Substitutions in a minibinder against a phosphatidyltransferase

The target is CDP-diacylglycerol--glycerol-3-phosphate 3-phosphatidyltransferase from Pseudomonadota.

Target sequence: MGDPKSMSDDQFLAAFLDSSMPPAGFDHLGHMRAAWLLLQRRPFEDAVAETCNAIARLATRLGVPEKYNRTLSEALVRLMAHGGASNRALSWPDFLAANADLVGDARRVLVRHYSDETLYSEAARECFTAPDRQPLPL

Starting binder sequence: MLEEMYEGNAYLASYLTEESAKKYRKKVEEVMAKDISDEEKVEELRALMYEIIAQIAKENAERYNSGGNQ

Structure prediction before any mutation:
Amino acid sequence: MGDPKSMSDDQFLAAFLDSSMPPAGFDHLGHMRAAWLLLQRRPFEDAVAETCNAIARLATRLGVPEKYNRTLSEALVRLMAHGGASNRALSWPDFLAANADLVGDARRVLVRHYSDETLYSEAARECFTAPDRQPLPL
Amino acid sequence: MLEEMYEGNAYLASYLTEESAKKYRKKVEEVMAKDISDEEKVEELRALMYEIIAQIAKENAERYNSGGNQ
């Protein structure tokens, strides 16, 4: 019941959106699963906003609001959408298999688009900031 | 971050066949048992995560092809 990895999709998304998700669900794969579910179910820009807002609320509820970075969160959602997260023909395991670099080494993907200076600036943490390197594909 | 990598590997292995999952779970435990730093363990688990993901892709393709698209 409290193990995020055993939750159904509906249970996981509900817990993520209402900030009741336990700390074990507030990790990289947890963020990706929430983003994937929202991208499957919402128009693109709504999914971006809902995912980022939910991450921010959960970080606050878990006592780590300083861990929230809007640009990092939004860039991840946009990269996932480019990787097929909005494609309803792609199951969650198929999506994971197709996007191994986002799953295992998201930082390597992000450095193609952002310098560390830009991505981890105070401005980027507060508001979505355009890439200073290559444009995001979405 | 060691705990997250360990749990991430276990989660991804759950999408494999029983035989493959058993193999990769054993490999994960072998890394955890090594007398090396946590940072070194994280790097080994990252490499293993890529192997698991590649195996998921391979097994999905085999399942799809055996479904009659050959």

Every structure and effect reported here rests on computational prediction, not measurement.

The first variant changes the binder from Y to H at position 11, in helix 1, and from I to E at position 56, in helix 3. Y11 lies against target K5 and hydrogen bonds to target W92, while I56 touches target A97. Predicted affinity is much lower, and the starting design stays. The variant cannot be placed reliably. A shorter ring or a charge beside alanine could be responsible, but the two effects cannot be separated.

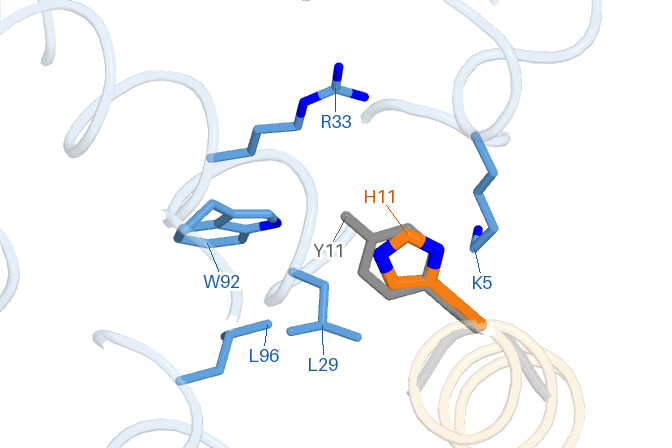
Y to H at position 11, overlaid on the earlier pose, with the old side chain gray, the new one orange and target residues including K5 and W92 blue. Only one of the repeated predictions is pictured each time, with dashes for its possible hydrogen bonds; the text counts only contacts that most of the models share.

Next comes Y to I at position 15 in helix 1, where the tyrosine rests on target P93. This variant ranks lower and is set aside. Its pose is uncertain, though a flat aromatic ring plausibly fits against proline better than a branched side chain does.

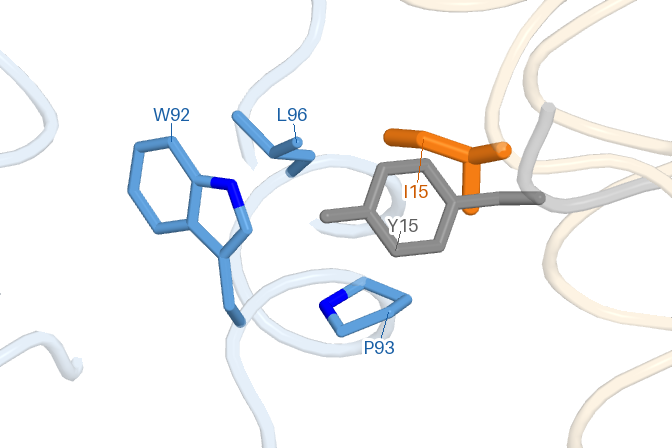
Y to I at position 15, with target W92, P93 and L96.

Two helix 3 substitutions come together, Y to I at position 50 and I to V at position 56. Y50 contacts target A100 and D101, and I56 contacts target A97. Computed binding goes down, so neither is kept. No dependable pose emerges. Both side chains shrink, and either change might cost packing surface.

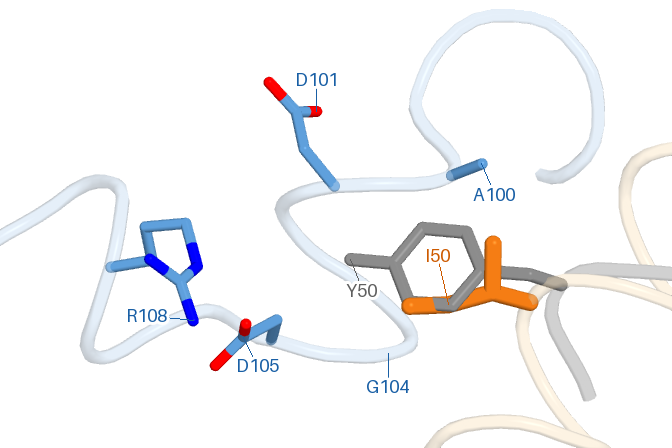
Y to I at position 50, with target residues including A100, D101 and G104.

R to E at position 46 replaces a helix 3 arginine that hydrogen bonds to the backbone of target G104. The modelled interaction gets much weaker, and R46 stays. The new contacts are unresolved, but glutamate cannot donate that hydrogen bond and may be repelled by nearby target D105.

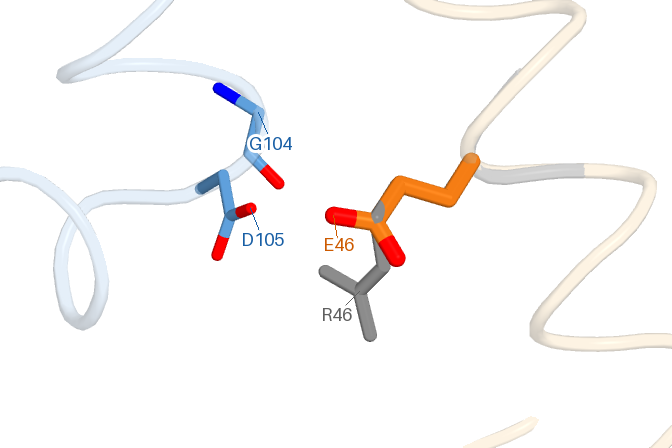
R to E at position 46, overlaid on the earlier pose, with target G104 and D105.

Binder I53, in helix 3, sits against target A97, A100 and V103. With I to E at position 53, the design ranks far lower and is dropped. Although its placement is uncertain, burying a carboxylate against these nonpolar side chains would probably be costly.

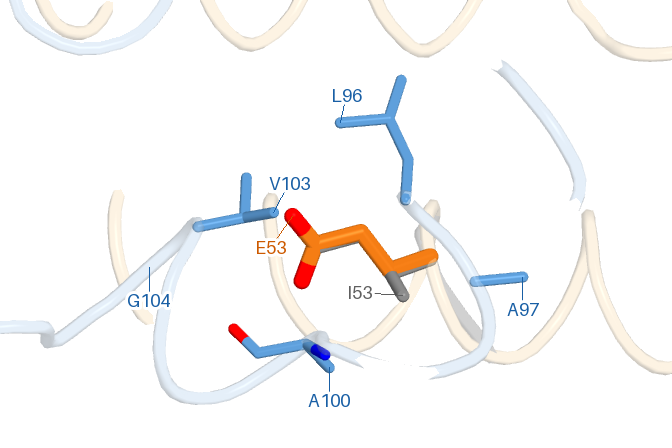
I to E at position 53, overlaid on the earlier pose, with target residues including A97, A100 and V103.

E to L at position 4 alters a helix 1 residue that touches target D27. Predicted affinity is lower, so E4 remains. Removing an acid beside another acid might be expected to help, and without a trustworthy pose the result is unexplained.

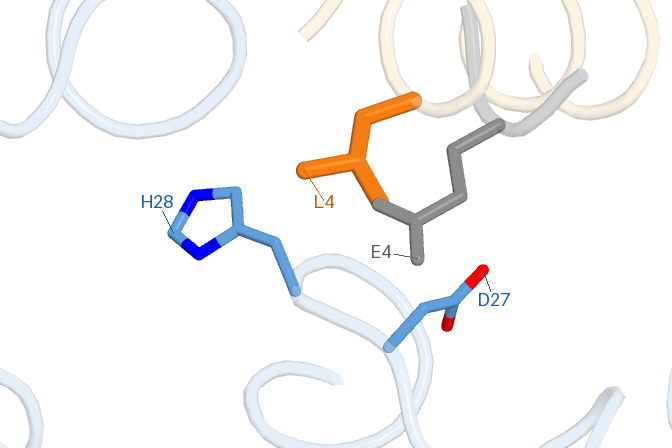
E to L at position 4, with target D27 and H28.

The next variant has R to T at position 46, again replacing the arginine bonded to the target G104 backbone. Computed binding goes down, and the substitution is discarded. The binder has no clear placement, but threonine is probably too short to reach the same backbone.

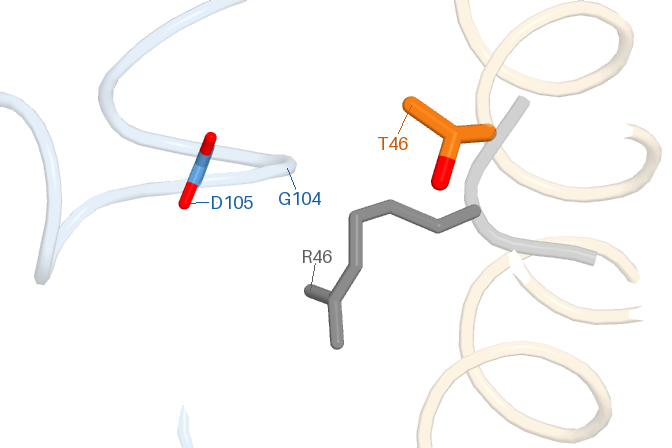
R to T at position 46, with target G104 and D105.

I to F at position 53 puts an aromatic ring where isoleucine meets target A97, A100 and V103. The modelled interaction gets far weaker, and I53 stays. The geometry is not reliably predicted. Taken with the glutamate variant, this suggests that the site needs a suitable shape as well as nonpolar character.

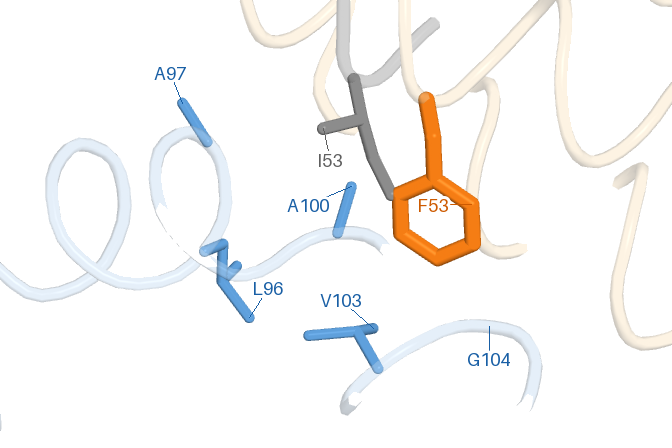
I to F at position 53, with target residues including A97, A100 and V103.

Y to H at position 50 changes the ring lying against target A100 and D101. The variant ranks lower and is not kept. Its contacts cannot be read with confidence, though the smaller, more polar histidine may cover this surface less well.

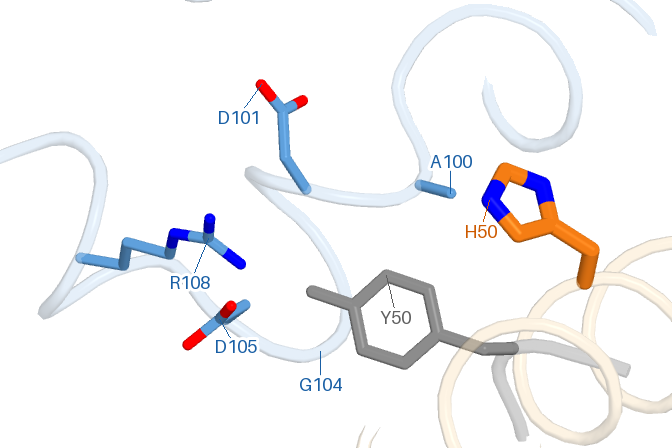
Y to H at position 50, with target residues including A100, D101 and G104.

Y to I at position 11 removes the tyrosine that touches target K5 and hydrogen bonds to target W92. Predicted affinity is about the same, and the starting sequence remains the best design so far. The binder adopts a different pose, in which I11 has no consistent target contact. The tie therefore says little about what tyrosine contributes in the original pose.

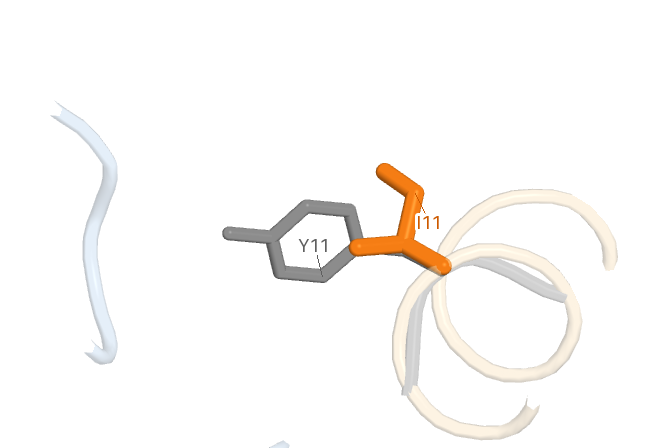
Y to I at position 11, with the old binder overlaid on the new pose and no target residue near enough to draw.

Y to F at position 15 takes the hydroxyl off the ring resting on target P93. Computed binding goes up sharply, making this the best design so far. F15 keeps the P93 contact and also meets target W92 and L96. A wholly nonpolar ring probably settles more readily into this hydrophobic patch.

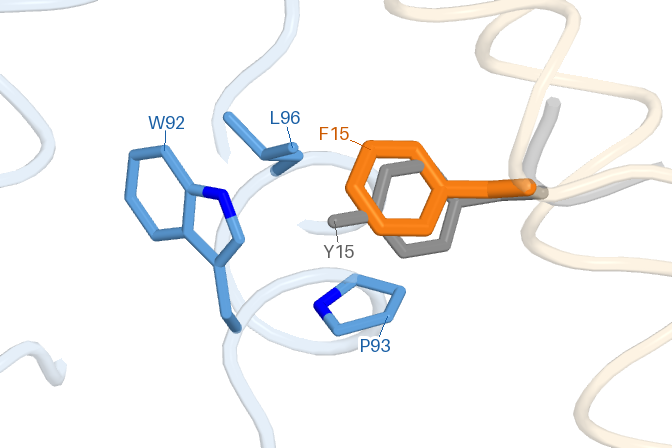
Y to F at position 15, with target W92, P93 and L96.

With F15 carried forward, binder R46 hydrogen bonds to the target G104 backbone and forms a salt bridge with target D105. After R to L at position 46, the modelled interaction gets weaker, so arginine is retained. L46 only rests against G104, and binder Y50 loses its packing against target D101. Leucine's inability to make either polar bond is the likely cause.

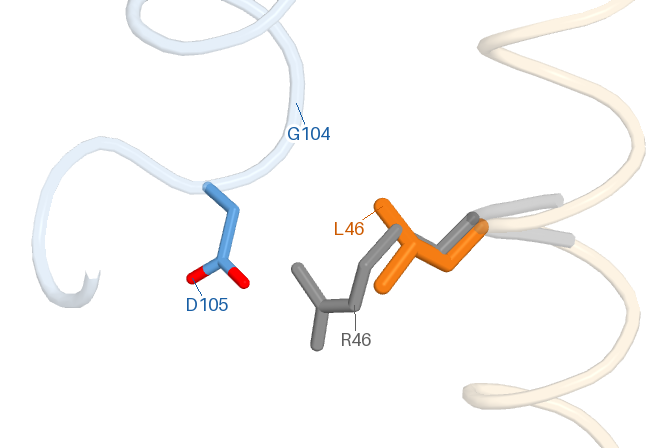
R to L at position 46, with target G104 and D105.

N to R at position 60 replaces a helix 3 asparagine that hydrogen bonds to target D94. The variant ranks higher and becomes the best design so far. R60 forms a salt bridge with D94, hydrogen bonds to target S91 and lies along target P93 and D94. Its reach and charge apparently outweigh losses elsewhere: binder I56 leaves P93, and binder Y64 loses a hydrogen bond to D94.

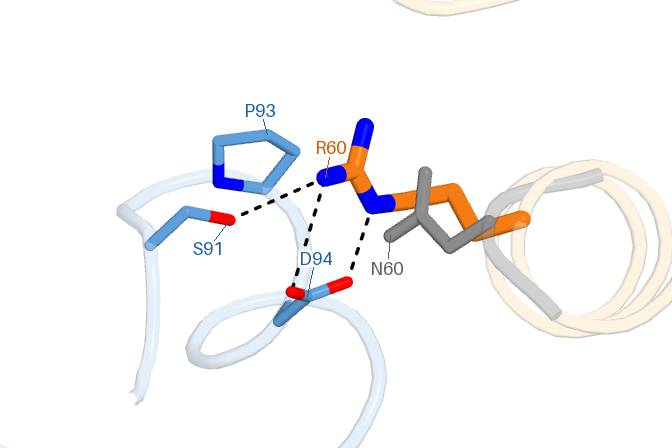
N to R at position 60, with target S91, P93 and D94.

On the design carrying F15 and R60, L to I at position 48 changes a helix 3 residue with no persistent target contact. Computed binding is essentially unchanged, and L48 stays. I48 does not engage the target either, as fits a conservative change outside the interface.

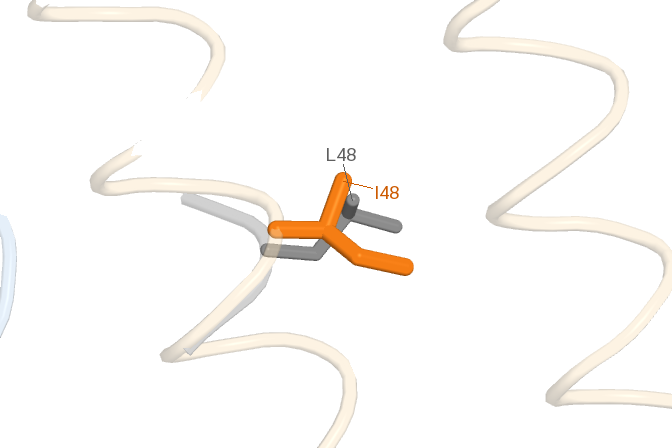
L to I at position 48, with no target residue near enough to draw.

A to I at position 57 enlarges a helix 3 residue that only grazes target A97. Predicted affinity is much lower, and the variant is dropped. I57 now presses against A97, and binder M49 gains contact with target G104. However, binder F15 loses target L96 and binder I53 loses target V103. The added bulk may wedge the binder away from its hydrophobic contacts.

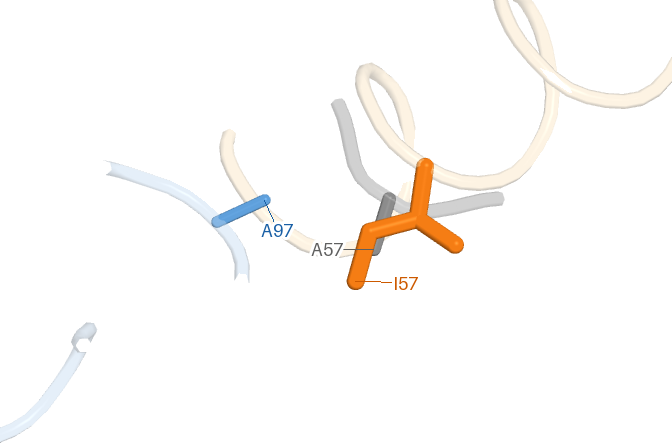
A to I at position 57, with target A97.

The next variant combines F to Y at position 15 with I to Q at position 52. F15 contacts target W92, P93 and L96, whereas I52, in helix 3, has no stable target partner. The design ranks far lower, and neither substitution is kept. Y15 touches W92 and P93 and hydrogen bonds to W92, but misses L96, while Q52 stays off the target. Binder Y11 gains packing against target L29 and W92, and binder E4 no longer holds its charge close to target D27. Losing L96 may matter, but glutamine could also disturb the binder's own packing.

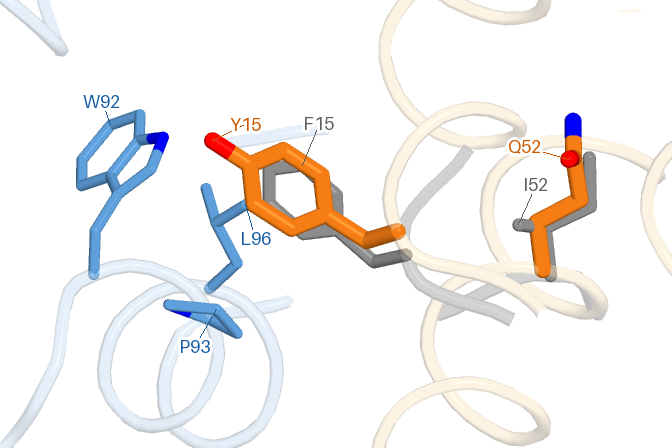
F to Y at position 15 and I to Q at position 52, with target W92, P93 and L96.

I to L at position 53 is paired with Y to R at position 64, both in helix 3. I53 touches target A97, A100 and V103, and Y64 now has no lasting target contact. The modelled interaction gets stronger, and this becomes the best design so far. L53 keeps the isoleucine's partners and adds target L96, while R64 forms a salt bridge with target D94. Binder I56 gains target P93 and A97, although binder F15 gives up L96 and binder Y50 loses its hydrogen bond and packing with target D101. Leucine's fit, the new salt bridge or both could explain the gain.

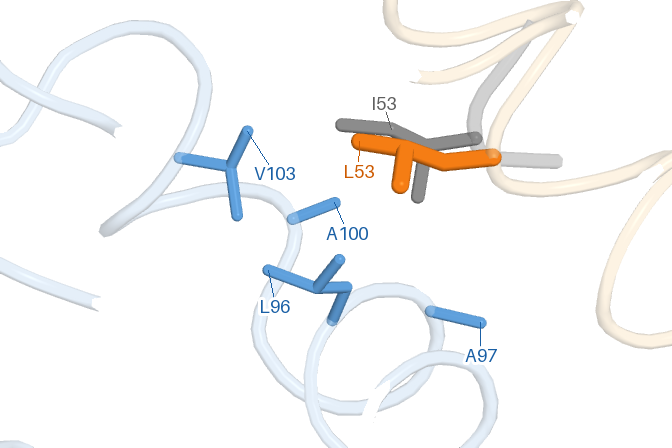
I to L at position 53, with target L96, A97, A100 and V103.

With L53 and R64 in place, F to Y at position 15 is tested alone. Here F15 touches target W92 and P93. Predicted affinity is about level, and F15 is retained. Y15 keeps both contacts and adds a hydrogen bond to W92. Phenylalanine's earlier advantage may have depended on reaching target L96, which binder L53 now covers.

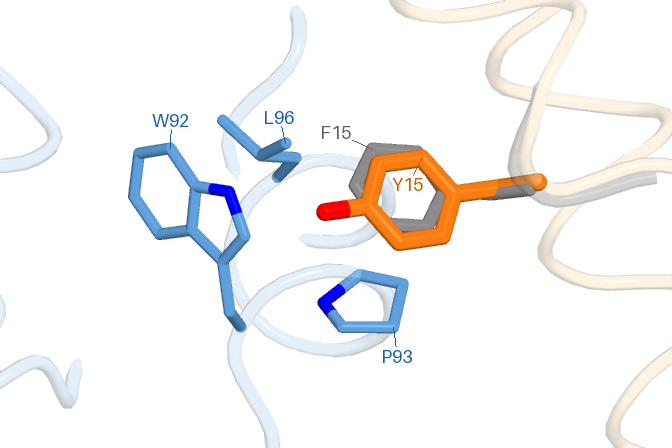
F to Y at position 15, with target W92, P93 and L96.

E to M at position 4 comes with N to F at position 65. E4 lies against target D27, despite their shared charge, and hydrogen bonds to the backbone of target H28. N65, in helix 3, makes no regular target contact. Computed binding goes down, and both substitutions are discarded. M4 touches D27 but lacks the backbone bond, and F65 finds no steady partner. Binder Y50 regains a hydrogen bond to target D101 and loses contact with target G104. The missing H28 bond would also fit the earlier leucine result at position 4, though F65 may contribute.

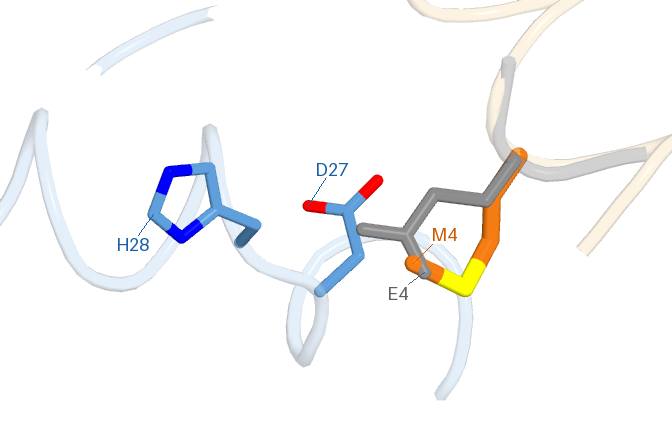
E to M at position 4, with target D27 and H28.

The best design overall carries Y to F at position 15, I to L at position 53, N to R at position 60 and Y to R at position 64. It ranks far higher than the start, and its interface is predicted with confidence.

Final binder sequence: MLEEMYEGNAYLASFLTEESAKKYRKKVEEVMAKDISDEEKVEELRALMYEILAQIAKERAERRNSGGNQ

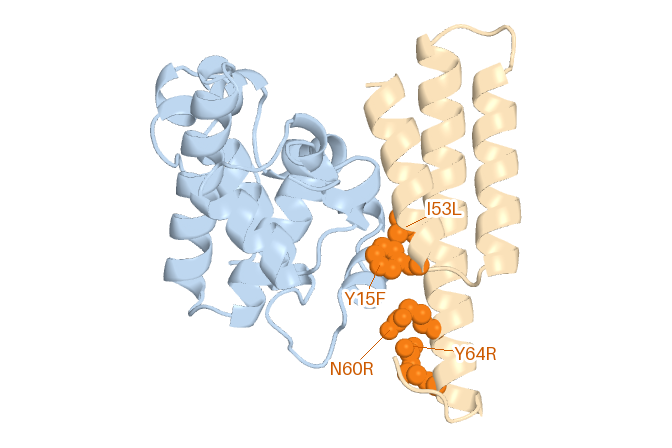
The whole final complex, with the target pale blue, the binder pale orange and the side chains that differ from the start as orange spheres.

Against this target, the predictions favor a closely fitted nonpolar center with polar bonds at its edges. The center covers the target helix bearing W92, P93, L96, A97, A100 and V103, using binder F15, M49, Y50, L53 and I56. Position 15 does best with an aromatic ring, with phenylalanine preferred at first and tyrosine comparable once L53 and R64 are present. Position 53 suits a medium-sized aliphatic side chain, and position 50 favors tyrosine over histidine.

At the edges, the predictions favor arginine at binder position 46, beside target G104 and D105, and at position 60, beside target S91 and D94. Binder R64 also pairs with D94, although its benefit is not separated from that of L53. Binder E4 and Y11 supply hydrogen bonds to target H28 and W92 respectively, with less clear evidence that Y11 is needed. The changes to avoid, by these predictions, are an acid or a large ring at position 53, added bulk at position 57, and the loss of arginine at position 46, above all by reversing its charge.